Mutating a nanobody against a HicB-like antitoxin

The surface this nanobody covered had two parts: a helical face with small hydrophobic side chains among polar ones, and neighbouring strands carrying aromatic rings and an aspartate. It belonged to a HicB-like antitoxin domain-containing protein from Candidatus Curtissbacteria, possibly represented here by just one domain. All the structures and all the effects on binding came from computation, and none was measured.

Target sequence: MKLPLTIKVFHEGTSKDAPWVSYNPELDVASCGPTEKKARENLKEAIDIVLSGAKEDGNLKELLRESGFELDEGKIKPPKVSVEEIVFPTI

Starting nanobody: QVQLQESGGGLVQAGGSLRLSCAASGNFFSMAAMGWYRQAPGKEREFVASISPGGSTNYADSVKGRFTISRDNAKNTVYLQMNSLKPEDTAVYYCAVGFERFRSGEIAFYYWGQGTQVTVSS

Computed backbone of the complex, before any changes:
């Protein structure tokens, strides 16, 4: 099953060993790594565990609905994501 | 594919000790919280202990001071040292994988192993 997921990646300097943070807002799961690429890979592995566990428990549909996915006749639609601008004070 | 394999269960006299192990497959271990749950016949599965990726531990009140959870990231293995065992500790013990929820910081567990039987005789 292929599931579209949002991945936010940013640098957080509080960890020497794993300063890159990756975050999936739909499942509220984060991971980290020494590089941006590794942080994304680690997050995908965590998500696989979350989804596999929910499937084995028979709770996968409930988890996806709680995460903002729409389940419609065997199709899974992700929540909409946009990056937009607002006016804010300059530095 | 995630796989968890518990071992180290068995029959032990009250007051005795056992050490459970759970070997995990995959690359997730160093980033995951690991835990132990147990289920006695006719009861719901209950939390026993957890350990965060950074080594912070948490215990159910019923086992505090008697059980110790630890992890070895090089071996992808989590352990539960069980001392001063009581008959009421008799249960199937399950290894669990979880992650900290980003917003709350609480650990949620998502995947369980097949379990290992622990029987404590009087």
């Amino acid at each position: 099953m292929k599931l579209p997921l949002t991945i936010k990646v940013f640098h957080e300097g509080t960890s020497k060993d794993a300063p890159w943070v990756s975050y999936n807002p739909e499942l509220d799961v984060a991971s980290c790594g020494p590089t941006e690429k590794k942080a994304r890979e680690n997050l995908k592995e965590a998500i696989d565990i979350v989804l596999s566990g929910a499937k084995e428990d028979g709770n996968l549909k409930e988890l996806l609905r709680e995460s903002g996915f729409e389940l419609d006749e065997g199709k899974i639609k992700p929540p909409k994501v946009s990056v937009e601008e607002i006016v804010f004070p300059t530095i | 594919q995630v796989q968890l394999q518990e071992s180290g269960g068995g029959l032990v006299q009250a007051g005795g000790s056992l050490r459970l192990s759970c070997a995990a497959s995959g690359n997730f271990f160093s980033m995951a919280a690991m835990g132990w749950y147990r289920q006695a016949p006719g009861k719901e599965r209950e939390f026993v202990a957890s350990i965060s990726p950074g080594g912070s531990t948490n215990y159910a009140d019923s086992v505090k001071g008697r059980f110790t959870i630890s992890r070895d990231n090089a071996k992808n293995t989590v352990y539960l040292q069980m001392n001063s065992l009581k008959p009421e500790d008799t249960a199937v013990y399950y290894c669990a994988v979880g992650f900290e929820r980003f917003r709350s910081g609480e650990i949620a567990f998502y995947y369980w192993g097949q379990g290992t039987q622990v029987t404590v005789s009087s």

Numbering runs sequentially along each chain, with no antibody scheme applied. At the start, the binder's Val2, Phe28, Val97 and Phe99 gathered around Ile49 of the target helix, with Tyr110 and Tyr111 further along it. The binder's Arg101, Phe102 and Arg103, in CDR3, met the target strand at Asp28.

Step 1. With Y110K, predicted binding came out far weaker than for the starting design. The binder's Tyr110, in CDR3, had rested against the target's Val50, and with lysine there the complex could not be modelled reliably. A flexible, charged chain was probably a poor cover for a hydrophobic valine.

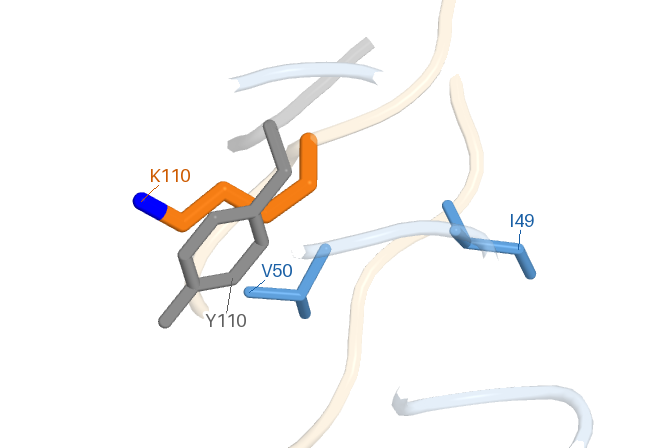
Y110K beside the target's Ile49 and Val50, with the old side chain gray, the new one orange and target residues blue. In every panel, a dashed line is a polar contact in that particular model; the discussion ignores those that don't recur across predictions.

Step 2. Given F28M + F102E, computed binding dropped, and no dependable binding mode emerged. Phe28, in CDR1, had leaned on the target's Ile49, while Phe102 had lain against the target's Phe10, Tyr23, Asp28 and Ala30. Putting a glutamate beside an aspartate and aromatic rings looked unfavorable, but either mutation could have contributed.

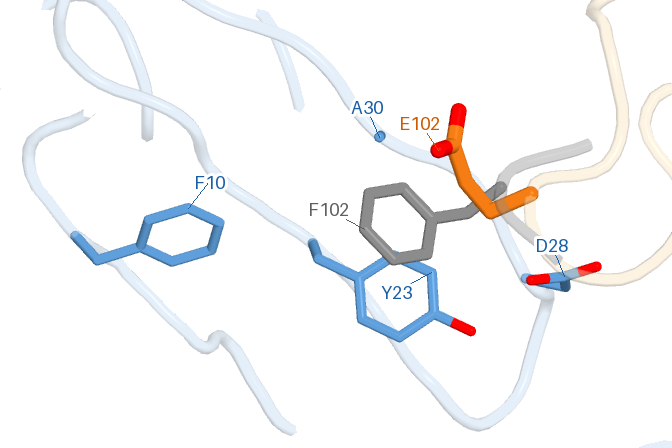
F102E with the target's Phe10, Tyr23, Asp28 and Ala30.

Step 3. For Y110N + Y111I, the predicted verdict was strongly unfavorable. Tyr110 had covered the target's Val50, and Tyr111 had stretched across its Ser52, Gly53 and Glu56, hydrogen bonding to the glutamate. The variant's placement was uncertain, perhaps because two broad rings had left the helix at once.

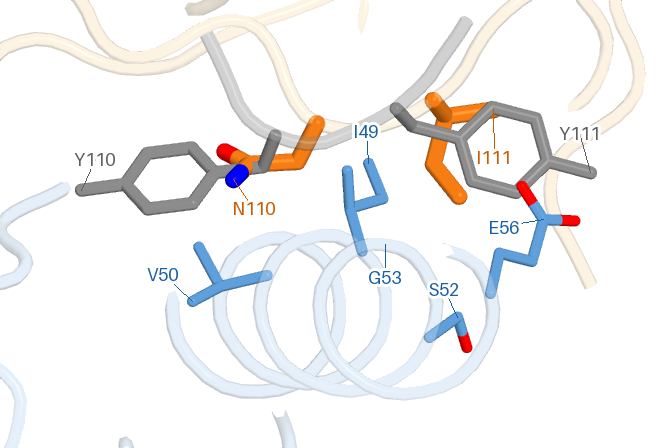
Y110N + Y111I with the target's Ile49, Val50, Ser52, Gly53 and Glu56.

Step 4. Once F28D + Y111N was in the sequence, expected affinity was much lower, with no trustworthy model of the complex. Phe28 had touched the target's Ile49 and hydrogen bonded to its Glu45 through the backbone. Aspartate would suit neither a greasy nor an acidic neighbour, although the loss of the binder's Tyr111 may have mattered too.

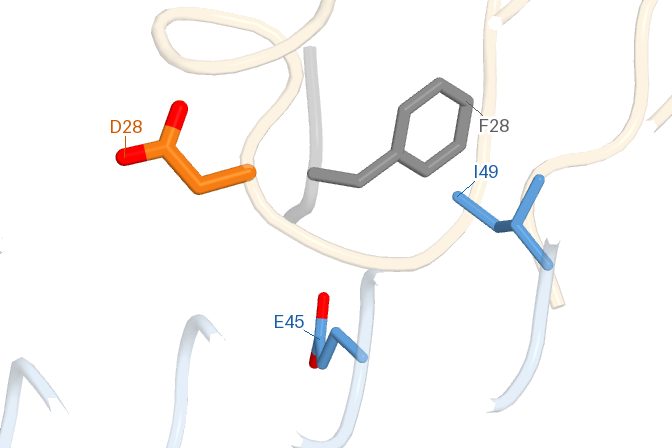
F28D near the target's Glu45 and Ile49, with the variant laid onto the earlier design's pose.

Step 5. With F99Y, modelled binding came out stronger than for the starting design. In CDR3, the ring kept its contacts with the target's Ala46 and Ile49 but gave up Val50, and the binder's Asn27 lost a backbone hydrogen bond to the target's Glu45. The contacts did not explain the gain. This became the best design so far.

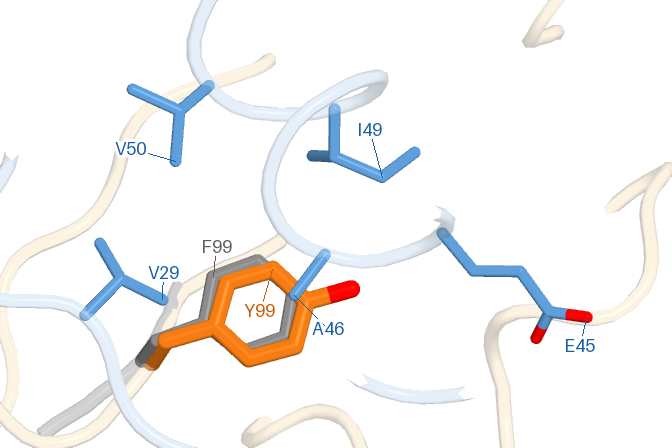
F99Y among the target's Val29, Glu45, Ala46, Ile49 and Val50.

Step 6. Given Y110R, predicted binding fell sharply. The tyrosine's contact with the target's Val50 gave way to an arrangement too uncertain to interpret. As with lysine, a long positive side chain apparently could not stand in for the ring.

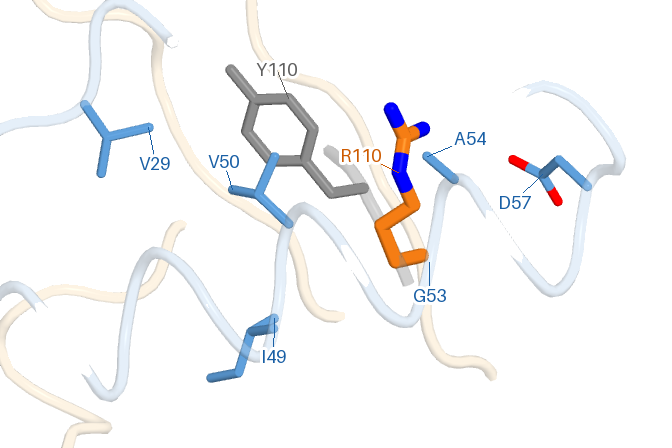
Y110R with the target's Ile49, Val50, Gly53 and Asp57.

Step 7. For M31H, the computed verdict was roughly neutral. Methionine, in CDR1, had touched the target's Cys32 and Asn42, whereas histidine left the cysteine and added a hydrogen bond to the asparagine. That trade of packing for a polar bond seemed about even, and the mutation was not kept at this step.

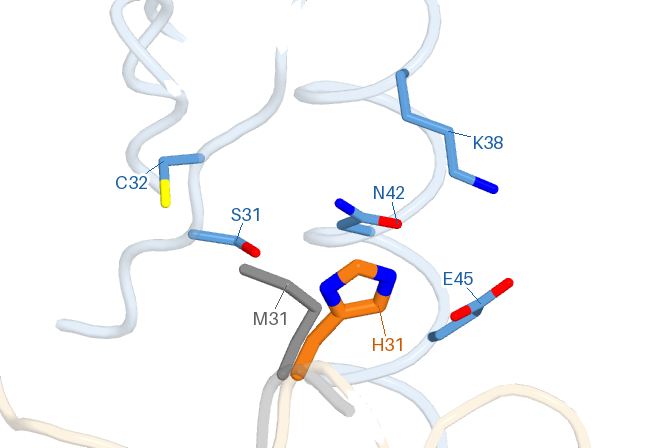
M31H with the target's Ser31, Cys32, Asn42 and Glu45.

Step 8. Once R101G + R103Q was in place, expected affinity was far lower, and the binder found no convincing position. Both arginines had pressed against the target's Asp28, Arg101 with a salt bridge and Arg103 with a backbone hydrogen bond. Losing both charges could have hurt, as could loosening the loop with glycine.

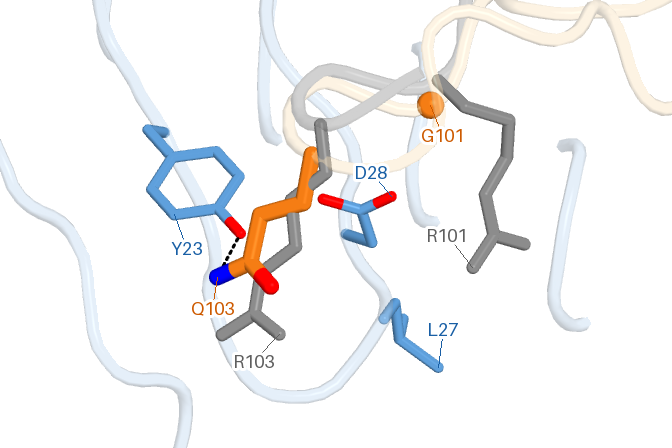
R101G + R103Q with the target's Tyr23, Leu27 and Asp28.

Step 9. With Y99I + R103S, predicted binding came out much weaker than for the best design so far. Tyr99 had covered the target's Ala46 and Ile49, and Arg103 had flanked its Asp28, but no new contacts could be assigned with confidence. Smaller side chains may have left gaps at the helix, the strand or both.

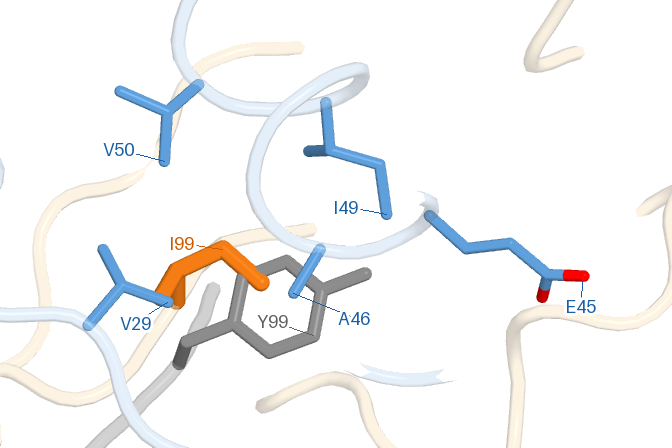
Y99I with the target's Val29, Ala46, Ile49 and Val50.

Step 10. Given E100R, modelled binding stayed about level. Glutamate and arginine alike only grazed the target's Asp28 and Ala30, which probably explains why reversing the charge at this CDR3 position did so little. The best design so far stood.

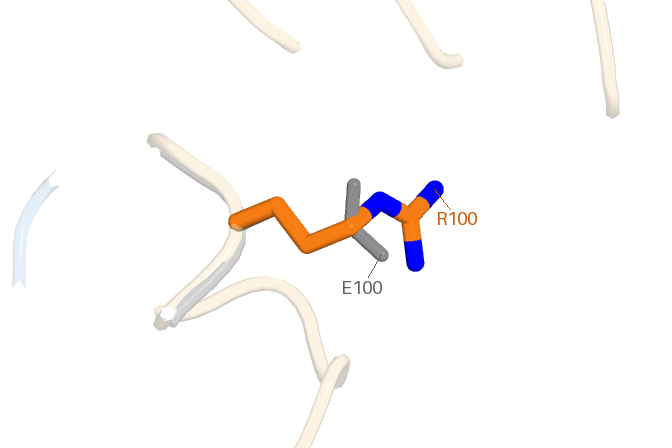
E100R, with no target residue close enough to be drawn.

Step 11. For E100R + R101K, the predicted verdict was again about neutral, and neither mutation was retained. Arg100 stayed at the margin. Lys101 still touched the target's Asp28 but made no salt bridge, and the binder's Phe102 stopped packing against that aspartate. The salt bridge therefore appeared dispensable.

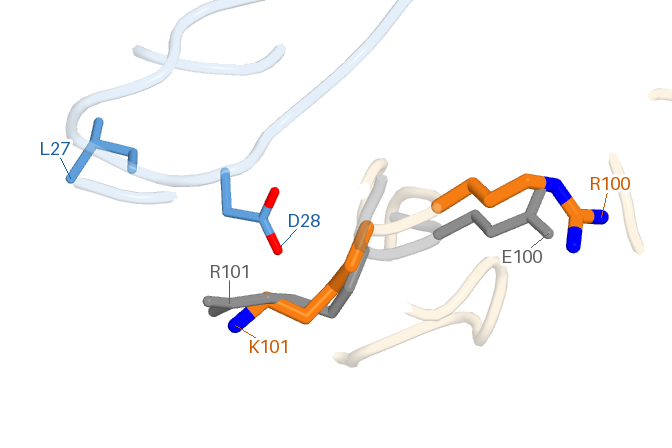
E100R + R101K with the target's Leu27 and Asp28.

Step 12. Once Y99F + F102R was in the sequence, computed affinity was much lower. Phe99 regained the target's Val50, while the binder's Met31 slipped off the target's Asn42. Arg102 kept backbone bonding to the target's Asp28 and contact with Tyr23, but lost Ala30. Since Phe99 had been compatible with the starting interface, the missing ring at 102 was the likelier cause.

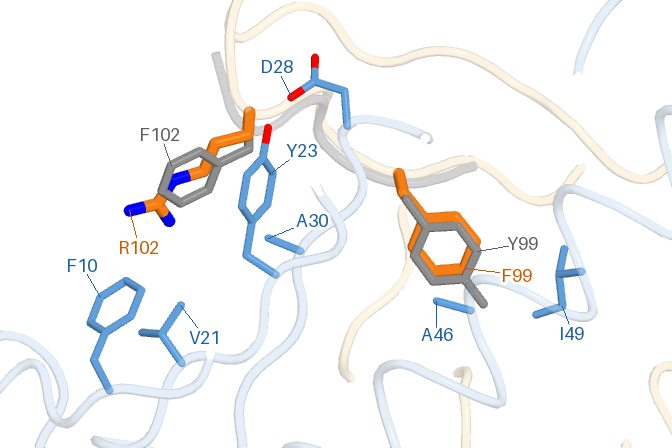
Y99F + F102R with the target's Phe10, Tyr23, Asp28, Ala30, Ala46 and Ile49.

Step 13. With M31H + E100R, predicted binding came out stronger than for the best design so far. His31 again hydrogen bonded to the target's Asn42, and Arg100 now paired backbone to backbone with the target's Ala30. The binder's Phe102 exchanged packing on the target's Asp28 for further backbone bonding to it. Each mutation had been neutral alone, so the benefit seemed to need both, perhaps by seating CDR3 better along the strand. Both were carried forward alongside Tyr99.

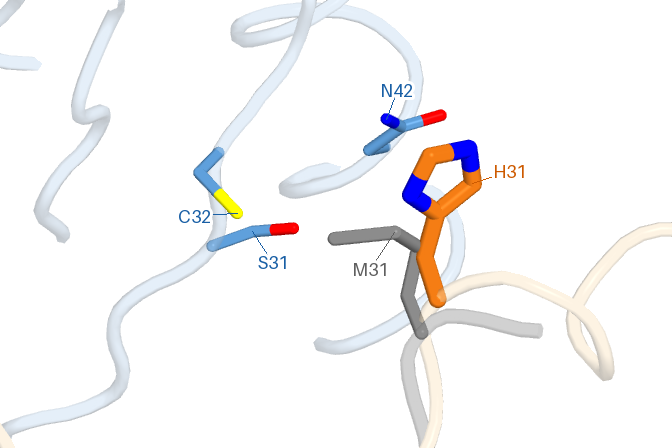
M31H with the target's Ser31, Cys32 and Asn42.

Step 14. Given R101L, computed binding held roughly steady. Leucine still lay against the target's Asp28, though the salt bridge went, as did the extra backbone bond from the binder's Phe102. Together with the lysine result, this suggested that a sizeable side chain sufficed here, charged or not. The design kept Arg101.

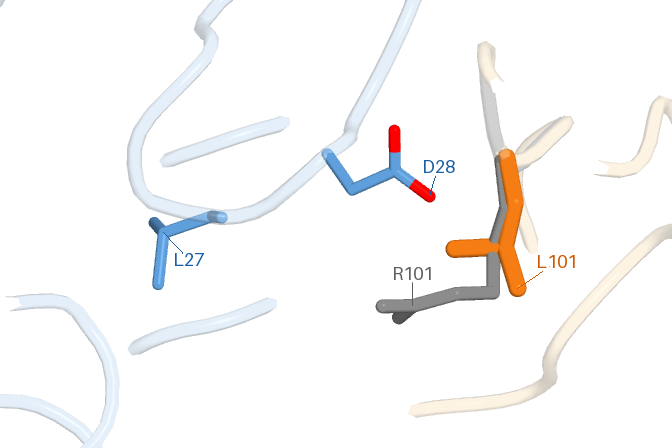
R101L with the target's Leu27 and Asp28.

Step 15. For F102T, the predicted verdict was heavily unfavorable, and the complex was no longer modelled with confidence. Phe102 had nestled against the target's Phe10, Tyr23 and Ala30 while its backbone bonded to Asp28. Threonine was presumably too small and polar to fill that space. As a lone mutation, it gave the clearest evidence for this ring's importance.

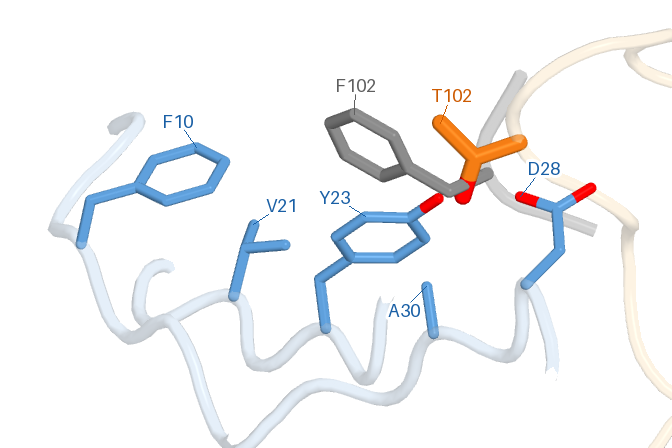
F102T with the target's Phe10, Val21, Tyr23, Asp28 and Ala30.

Step 16. Once F28L was in place, expected affinity was lower. Leucine touched the target's Ile49 just as phenylalanine had, so the contacts alone did not account for the decline. The larger, flatter ring may have covered the isoleucine better or steadied CDR1.

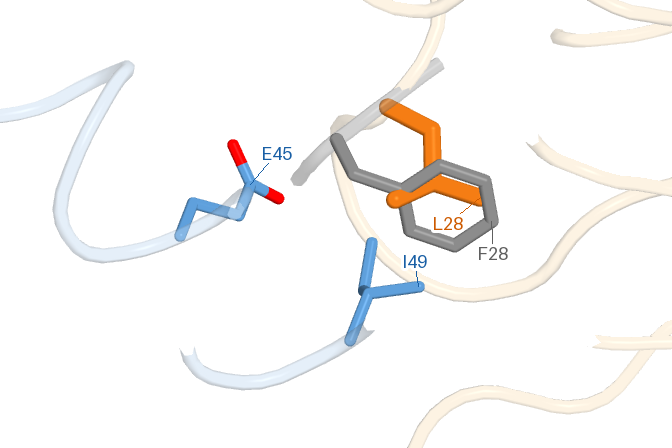
F28L with the target's Glu45 and Ile49.

Step 17. With Y99M + R101G, modelled binding came out far weaker than for the best design so far, with no clear docking arrangement. The binder gave up both its ring on the target's Ala46 and Ile49 and its side chain on Asp28. Lost aromatic packing and a floppier loop were both plausible causes, and this step could not separate them.

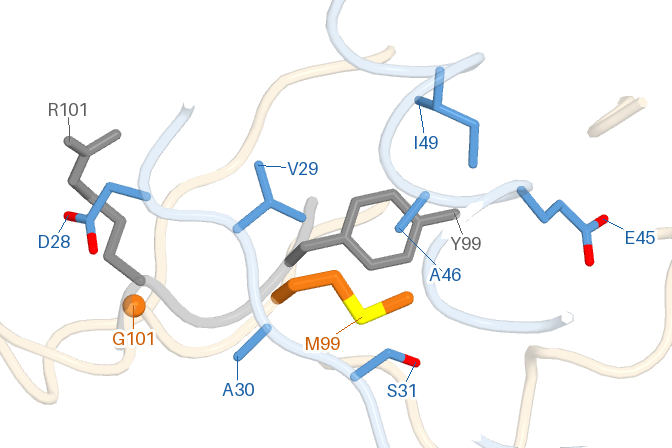
Y99M + R101G with the target's Asp28, Val29, Ala30, Ala46 and Ile49.

Step 18. Given Y99H + Y110N, predicted binding dropped steeply. His99 moved from the target's Ala46 and Ile49 to its Val29 and Val50. Asn110 still reached Val50, and the binder's Tyr111 picked up the target's Ile49. Contact persisted, then, but smaller, more polar side chains probably made worse partners for this hydrophobic patch.

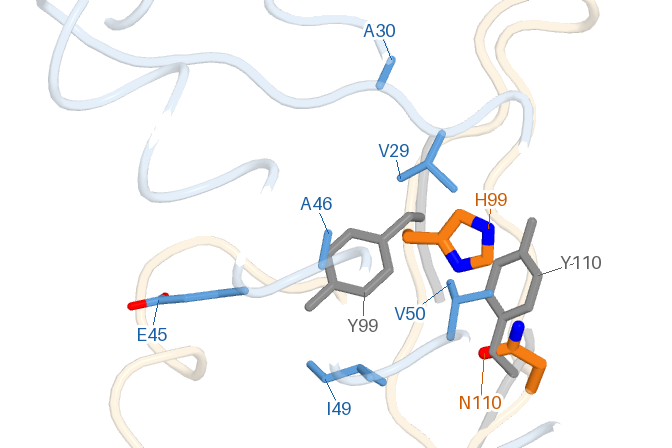
Y99H + Y110N with the target's Val29, Ala46, Ile49 and Val50.

Step 19. For Y99F + R100Y, the computed verdict was favorable. Phe99 held the same target residues as tyrosine had, Ala46 and Ile49, and Tyr100 preserved the backbone pairing with the target's Ala30. The binder's Tyr111 stopped packing against the target's Glu56. These contacts offered no clear reason for the gain, and neither mutation could be credited alone. Both were kept.

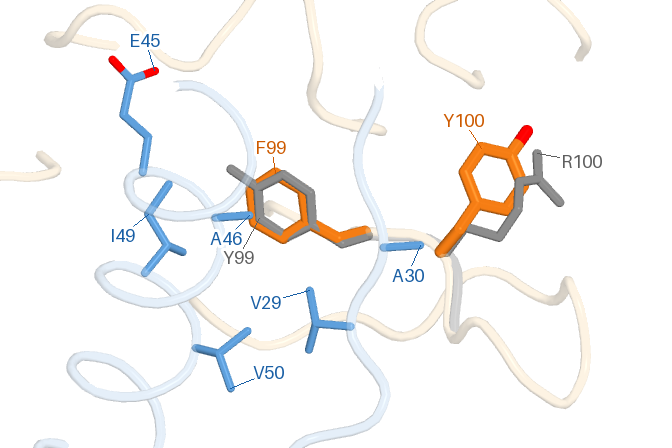
Y99F + R100Y with the target's Val29, Ala30, Ala46, Ile49 and Val50.

That last design was the best overall, with a confidently modelled interface and far stronger predicted binding than the start. Because position 99 had returned to phenylalanine, its net change was just M31H + E100Y.

Final nanobody: QVQLQESGGGLVQAGGSLRLSCAASGNFFSHAAMGWYRQAPGKEREFVASISPGGSTNYADSVKGRFTISRDNAKNTVYLQMNSLKPEDTAVYYCAVGFYRFRSGEIAFYYWGQGTQVTVSS

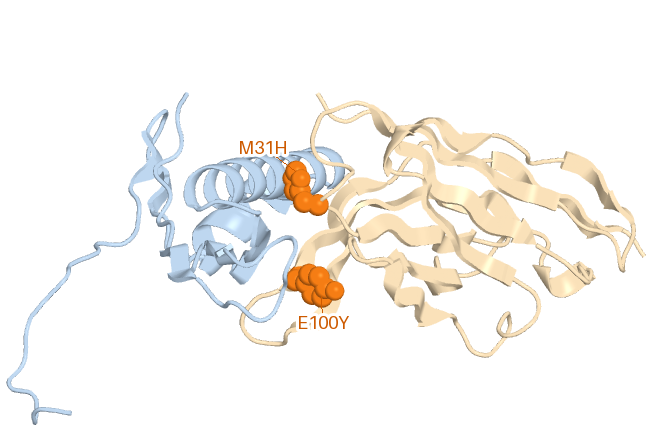
The whole final complex, with the target pale blue, the binder pale orange and the side chains that differ from the start as orange spheres.

So what did this target want? Above all, the predictions favored aromatic rings on its hydrophobic patches: the binder's Phe102 against the target's Phe10, Tyr23 and Ala30, Tyr110 on Val50, and Phe28 on Ile49. At binder position 99, over the target's Ala46 and Ile49, both phenylalanine and tyrosine served. Tyr111 and Arg103 looked worth keeping, though they were only ever replaced in pairs of mutations.

The predictions also favored CDR3 backbone pairing with the target's Asp28 and Ala30, along with a binder histidine at 31, which in the final model hydrogen bonded to the target's Asn42 and Glu45. That histidine was accompanied by arginine or, in the best design, tyrosine at 100, while position 101 tolerated arginine, lysine or leucine. The changes to avoid were charged or small polar replacements for the rings at 102 and 110, shrinking Phe28 and, less certainly, glycine at 101.